Side-chain changes in a nanobody against a nucleotidyltransferase domain

The surface this nanobody covers belongs to a nucleotidyltransferase domain-containing protein from Burkholderiaceae. It runs from a helix across a neighboring strand to a patch of charged and aromatic side chains.

Target sequence: MLKTFGFSEILHDALTPLASEIRLAFVYGSVAQNRDHAGSDVDLMIISDTLTYGQIMAALQPAEQALARPIQVTHYTIKEFLERKQQKHHFIAEVLHHPKLMIIGTEDDIDHTR

Starting nanobody: QVQLAETGGGLVQPGGARTLSCAASESISSFYAMGWYRQAPGKPRELVAEIRKSGKLTYGDSLKGRFTISRDNAANTVNLQMNNLAPEDTALYYCNAQKRYGDIQYGYWGQGTQVTVSS

Co-folded model of the target and the binder:
């Protein structure tokens, strides 16, 4: 709980300068399921039509330093995300089936992204 | 692991020009995108220019057409031509490379090369 709370604040602070360009940002994987260990990567999904993967990586550098853990970013445009959702693409289906820690947006926004 | 090496930094007078070069440890044709970012002390790292494998170009907002990114496949480098440099361009310039394997995405950074524009 305390570790998850710290992750959320650190990630949110790092993404704040870009927040108006981010439709959804959430942690998934072992951290979101509270099954991580100190060496685990932080898996983060970012949905944005205007940001590049490189811009997101650049913004997250302070968060990687503060967490002392790599952040593994998956970036999709809204269209890419919707297509994978509709087609029940294996990776997206697995991500959406398990708990998520929302950083920008809500779980309801995931269901209503059109 | 992918290694990126930047060259071409240094001290430049205002109004001057400089070309930065980024050499990669593997073929630059294998990357989804490569680009240049910069970071001044106390500021966040920001996009300067990015070129995708498709040829799509993206430039940072504040560059006013002064910078051009290009690939040199023969030299296996991605180059940044910078013209009409100003003190505001003083920063550590980083090469970035990105790979994409289906839904899996990776990013790599170089060590950076300093460009200093004297006032």
């Amino acid at each position: 709980m305390l570790k998850t709370f710290g992750f959320s604040e650190i990630l949110h602070d790092a993404l704040t300068p870009l927040a108006s360009e981010i439709r959804l940002a959430f942690v998934y994987g072992s951290v979101a399921q509270n099954r991580d260990h100190a060496g685990s990567d932080v898996d983060l999904m970012i949905i944005s039509d205007t940001l590049t993967y490189g811009q997101i990586m650049a913004a997250l550098q302070p968060a990687e330093q503060a967490l002392a853990r790599p952040i593994q970013v998956t970036h999709y445009t809204i269209k890419e995300f919707l297509e994978r959702k509709q087609q029940k693409h294996h990776f997206i289906a697995e991500v959406l089936h398990h708990p998520k820690l929302m950083i920008i947006g809500t779980e309801d926004d995931i269901d209503h992204t059109r | 692991q992918v290694q990126l090496a930047e060259t071409g930094g240094g001290l430049v007078q205002p109004g001057g020009a400089r070309t930065l070069s980024c050499a990669a440890s593997e073929s630059i044709s294998s990357f989804y995108a490569m680009g240049w970012y910069r970071q001044a002390p106390g500021k966040p790292r920001e996009l300067v220019a990015e070129i995708r494998k498709s040829g799509k170009l993206t430039y940072g907002d504040s560059l006013k057409g002064r910078f051009t990114i290009s690939r040199d496949n023969a030299a296996n480098t991605v180059n940044l031509q910078m013209n009409n440099l100003a003190p505001e361009d003083t920063a550590l310039y980083y090469c970035n490379a990105q790979k994409r394997y289906g839904d899996i995405q990776y990013g790599y950074w170089g060590q950076g090369t300093q460009v200093t524009v004297s006032s």

Every structure and outcome here comes from computation, with nothing measured at the bench. Residues are numbered sequentially along each chain, not by an antibody scheme.

At the start, the binder's framework residues Y37, R45, L47 and W109 lie along the target helix spanning Y53 to Q61. The third binding loop, CDR3, reaches the target strand around H75 and the patch beyond. Each variant is built on the working design, the best so far, and compared with it.

The first variant combines Q98E and Y101P in CDR3. Binder Q98 rests against target Y53, while Y101 has no steady partner. The predicted complex is far looser than the starting one, and both changes are dropped. No reliable pose emerges. Proline may distort the loop, or the new charge may be poorly accommodated in this setting, but the pair cannot separate these effects.

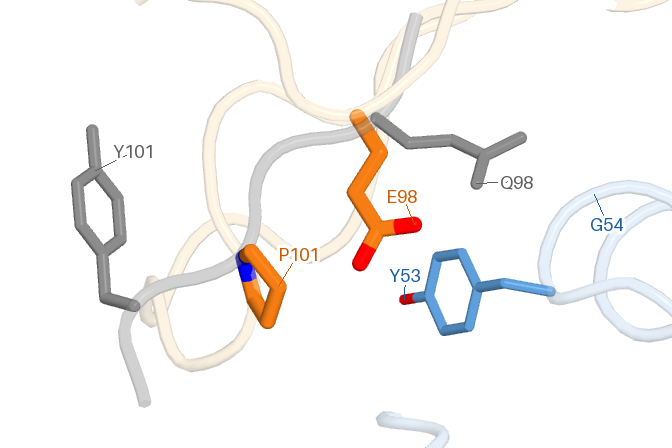
Q98E and Y101P laid onto the earlier pose near target Y53 and G54, with old side chains gray, new ones orange and target residues blue. Throughout, dashed lines are the polar contacts of just the one model drawn; the text goes by what most predictions agree on, which may be fewer bonds.

Next come I104K and Y106S, also in CDR3. Binder I104 makes no lasting contact, and Y106 only grazes target Y53. With these changes the binder is expected to bind more tightly, and both enter the working design. K104 finds no steady partner, S106 still grazes Y53, and binder D103 stops packing against target Y76. These contacts do not explain the gain.

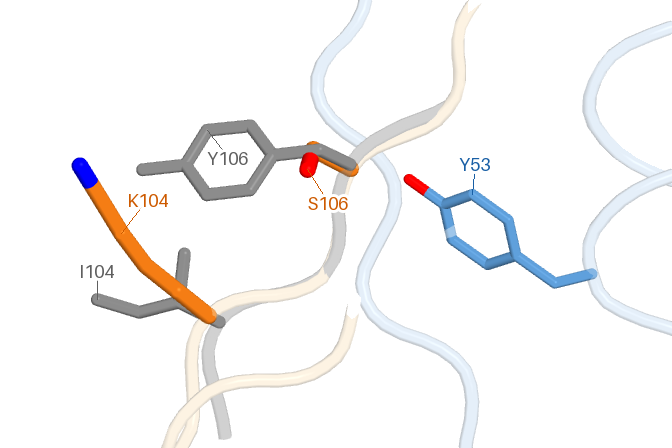
I104K and Y106S, with target Y53.

In CDR2, E50D shortens a side chain that lies against target T52, and T58D adds an acid where the binder brushes the same residue. In the model, the pair makes the binder much less sticky and is discarded. Without a dependable pose, lost reach and crowded negative charge are only possible explanations.

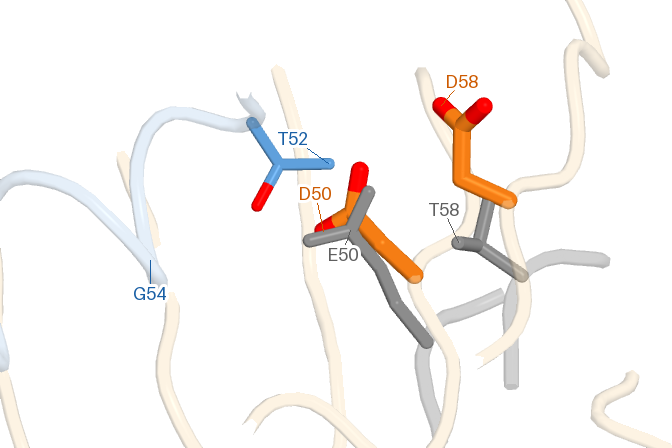
E50D and T58D, with target T52 and G54.

N96T alters the base of CDR3, where asparagine lightly touches target G54 and M57. This variant's predicted binding is much weaker than the working design's, so N96 stays. Threonine holds no steady contact, and its branch close to the backbone may fit poorly here.

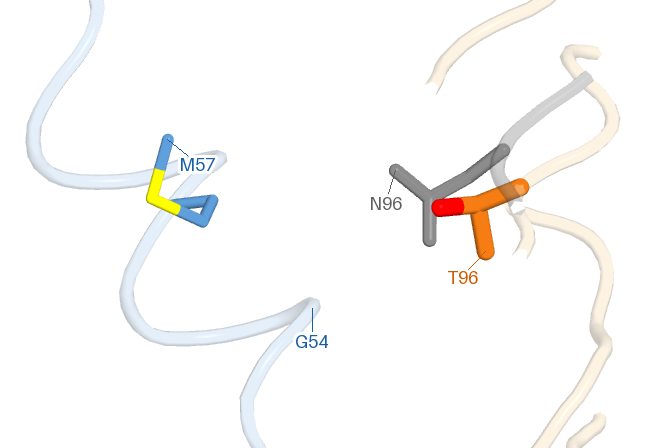
N96T, with target G54 and M57.

K104I restores the original isoleucine in place of a lysine with no steady target contact. Once it is introduced, the nanobody is predicted to become a far weaker binder, and K104 is retained. The variant has no trustworthy pose. Lysine seems to matter alongside S106, perhaps because a charged side chain suits this spot better than a greasy one.

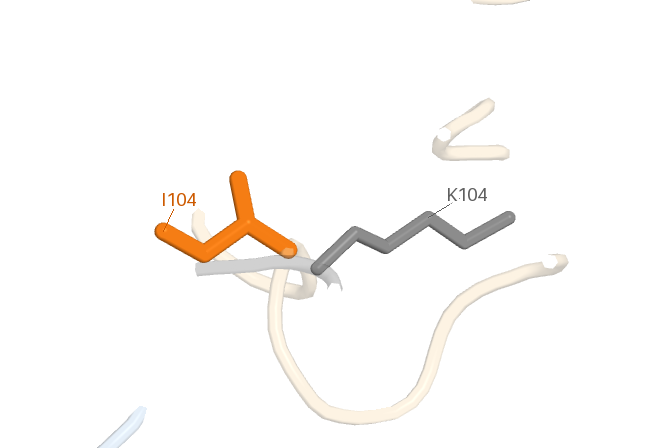
K104I, with no target residue near enough to draw.

Y108F removes the hydroxyl from a CDR3 tyrosine that skims target M57. The computed outcome is a wash, and the working design keeps Y108. Phenylalanine skims M57 in the same way, suggesting that the hydroxyl contributes little.

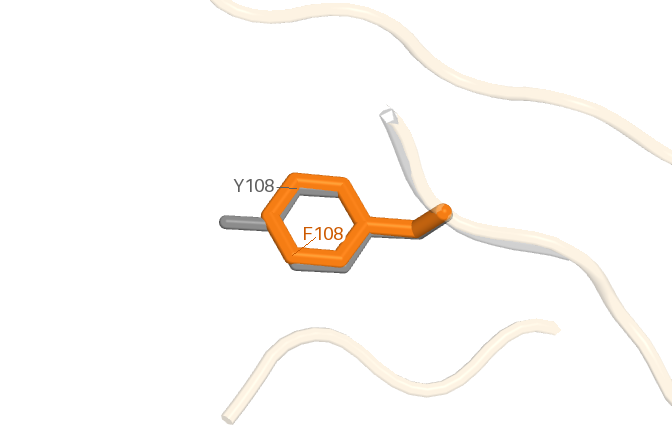
Y108F, with no target residue near enough to draw.

S106G removes the small binder side chain that grazes target Y53. The modelled complex is much looser, so serine remains. No convincing pose is found. Glycine allows many more backbone conformations and may leave CDR3 too flexible.

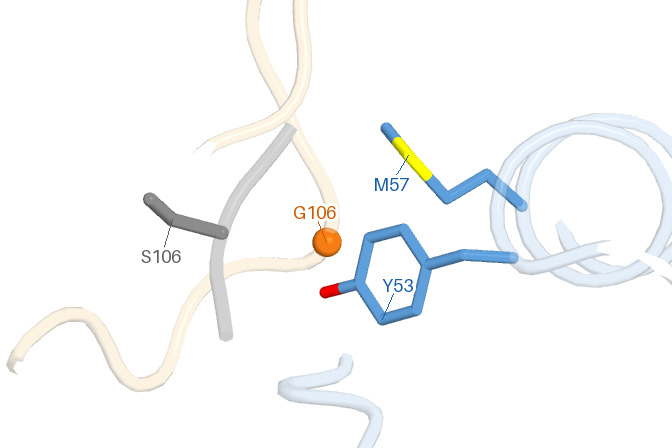
S106G laid onto the earlier pose, with target Y53 and M57.

S106N and Y108R together replace binder residues in light contact with target Y53 and M57, respectively. This variant is expected to bind far less tightly and is set aside. Its placement is uncertain. Asparagine may disturb the loop, or arginine may substitute poorly for a ring beside methionine, but neither change can be blamed alone.

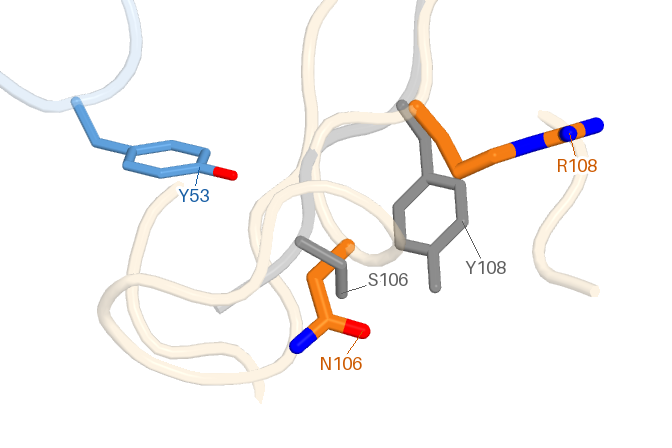
S106N and Y108R laid onto the earlier pose, with target Y53.

Another variant pairs T58A with D103Y. Binder T58 just brushes target T52, whereas D103 in CDR3 hydrogen bonds to target Y76 and H89, forms a salt bridge with R84 and leans on F91. The pair leaves the binder less sticky in the prediction and is not kept. Binder A58 has no steady contact, and Y103 retains only the packing against F91. Losing aspartate's polar bonds is a likely cause, though T58A may contribute.

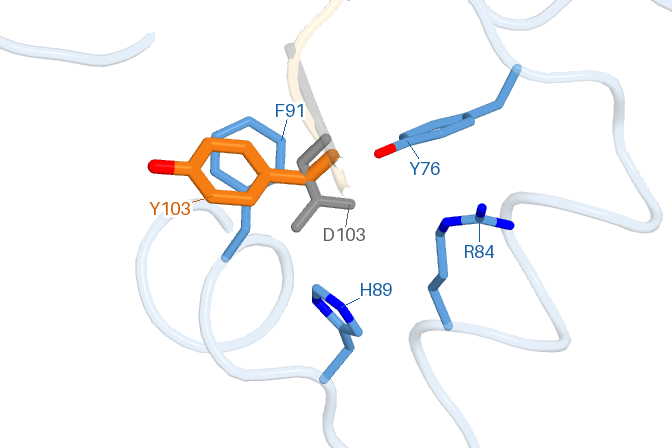
D103Y, with target Y76, R84, H89 and F91.

N96R and Y108V alter the two ends of CDR3, where binder N96 brushes target G54 and M57 and binder Y108 skims M57. Binding is computed to be far weaker than that of the working design, and neither change is kept. The variant cannot be placed with confidence. Arginine may be too bulky beside the helix, or valine may fail to stand in for the ring.

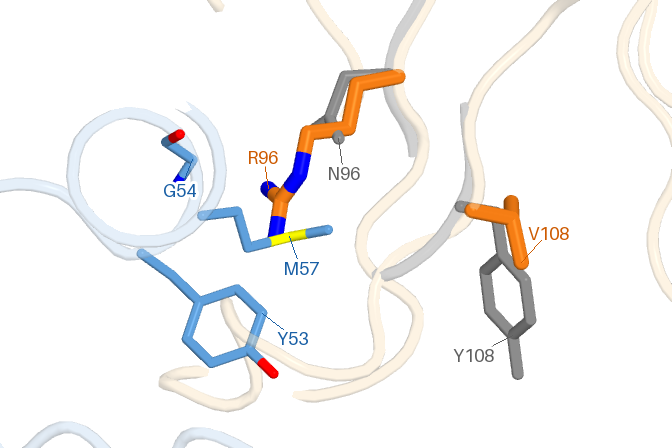
N96R and Y108V laid onto the earlier pose, with target Y53, G54 and M57.

R100Q neutralizes the CDR3 arginine that forms a salt bridge with target E80. Once it is made, the nanobody becomes a weaker binder in the model, so R100 stays. Glutamine has no steady partner. Elsewhere, binder D103 trades packing against target F91 for Y76, binder Q105 leaves target T74, and binder Y37 gains a hydrogen bond to the target's G54 backbone. These shifts apparently cannot replace the charge pair.

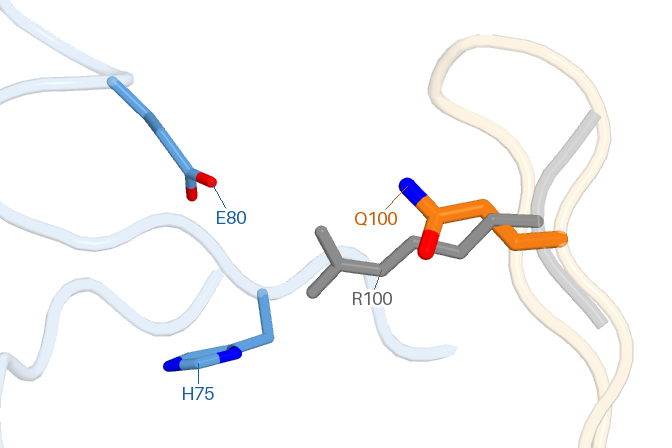
R100Q, with target H75 and E80.

D103L puts a nonpolar side chain of similar shape in place of the aspartate that meets target Y76, R84, H89 and F91. The predicted outcome is a large loss, and D103 remains. Leucine rests against H89 and F91 without the hydrogen bonds or salt bridge, and binder Q105 stops packing against target T74 and H75. Together with the tyrosine variant, this suggests that the patch prefers an acid despite its aromatic rings.

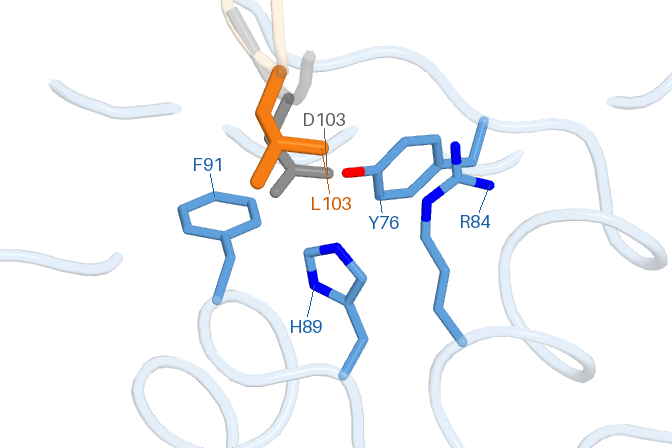
D103L, with target Y76, R84, H89 and F91.

Q105H replaces a CDR3 glutamine that lies against target Y53, T74 and H75, hydrogen bonding to the H75 backbone and, through its own backbone, to Y53. The modelled complex is far looser, so Q105 is kept. Histidine preserves the packing and the bond to H75, but the bond to Y53 disappears. Its stiff ring may displace the loop's backbone.

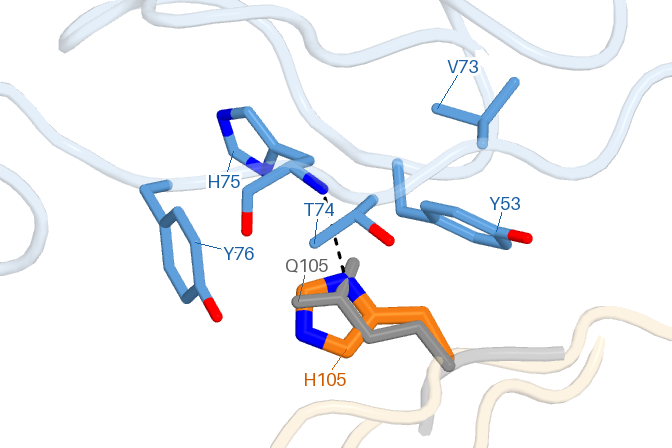
Q105H, with target Y53, V73, T74, H75 and Y76.

K99A trims a CDR3 lysine that has no lasting contact with the target. The binder is expected to bind more tightly, and A99 joins the working design. Alanine has no steady partner either, and binder R45 loses a hydrogen bond to target Q61. The contacts do not account for the gain, which may come indirectly from loop shape or charge.

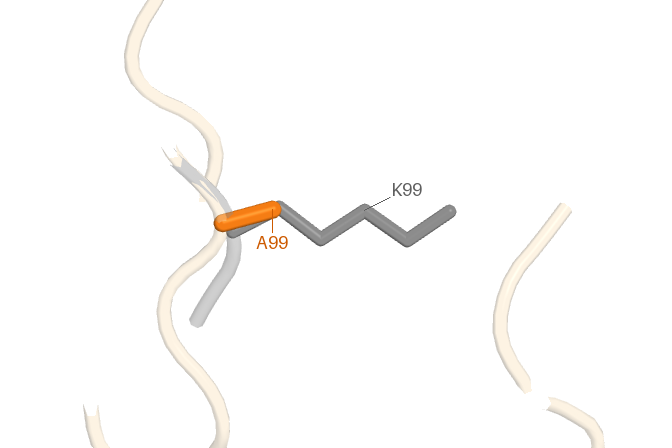
K99A, with no target residue near enough to draw.

Q98E now comes alone, placing an acid where glutamine rests against target Y53. It makes the binder stickier in the prediction and is carried forward. Glutamate lies against target T52, Y53 and H75 and hydrogen bonds to H75 and the Y53 backbone. These bonds probably outweigh the lost packing of binder W109 against target A58. The result casts suspicion on Y101P in the first variant, although the surrounding loop has also changed since then.

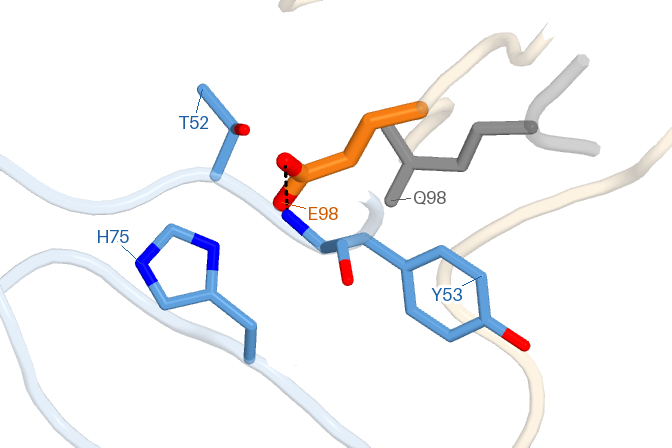
Q98E, with target T52, Y53 and H75.

Y32W enlarges a CDR1 ring that sits against target H75 and T77. This variant's computed binding is on par with the working design's, and Y32 stays. Tryptophan gives up that packing and only grazes target E80, so the position may contribute little.

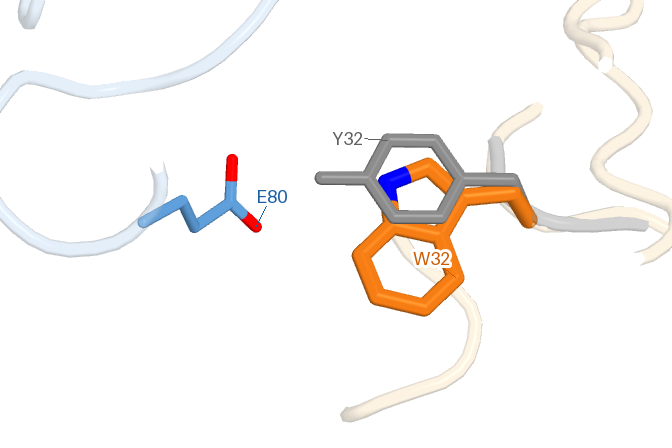
Y32W, with the old binder laid onto the new pose near target E80.

The best design overall carries Q98E, K99A, I104K and Y106S. It is predicted to bind far better than the starting nanobody, and its interface is modelled with confidence.

Final nanobody: QVQLAETGGGLVQPGGARTLSCAASESISSFYAMGWYRQAPGKPRELVAEIRKSGKLTYGDSLKGRFTISRDNAANTVNLQMNNLAPEDTALYYCNAEARYGDKQSGYWGQGTQVTVSS

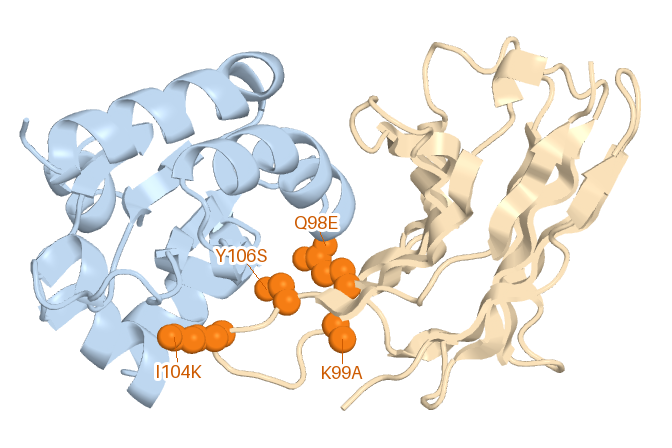
The whole final complex, with the target pale blue, the binder pale orange and side chains that differ from the start as orange spheres.

Against this target, the predictions favor a binder that lays framework residues Y37, Q39, R45 and W109 along the helix, meets target T52 with E50, and presents a polar CDR3 to the strand and the patch beyond. That loop does best with glutamate at 98 for target Y53 and H75, arginine at 100 for target E80, and alanine rather than lysine at 99. Lysine is favored at 104 and serine at 106. In the final model, K104 forms a salt bridge with target D43, and S106 hydrogen bonds to the backbone of target V73 and H75. Aspartate at 103 and glutamine at 105 beat their tested replacements, although the final model shows D103 only against target F91 and no steady contact for Q105.

The predictions tolerate the aromatic swaps at binder positions 32 and 108. They disfavor greasy side chains at 103 and 104, loss of the charge at 100, threonine at 96, histidine at 105 and glycine at 106.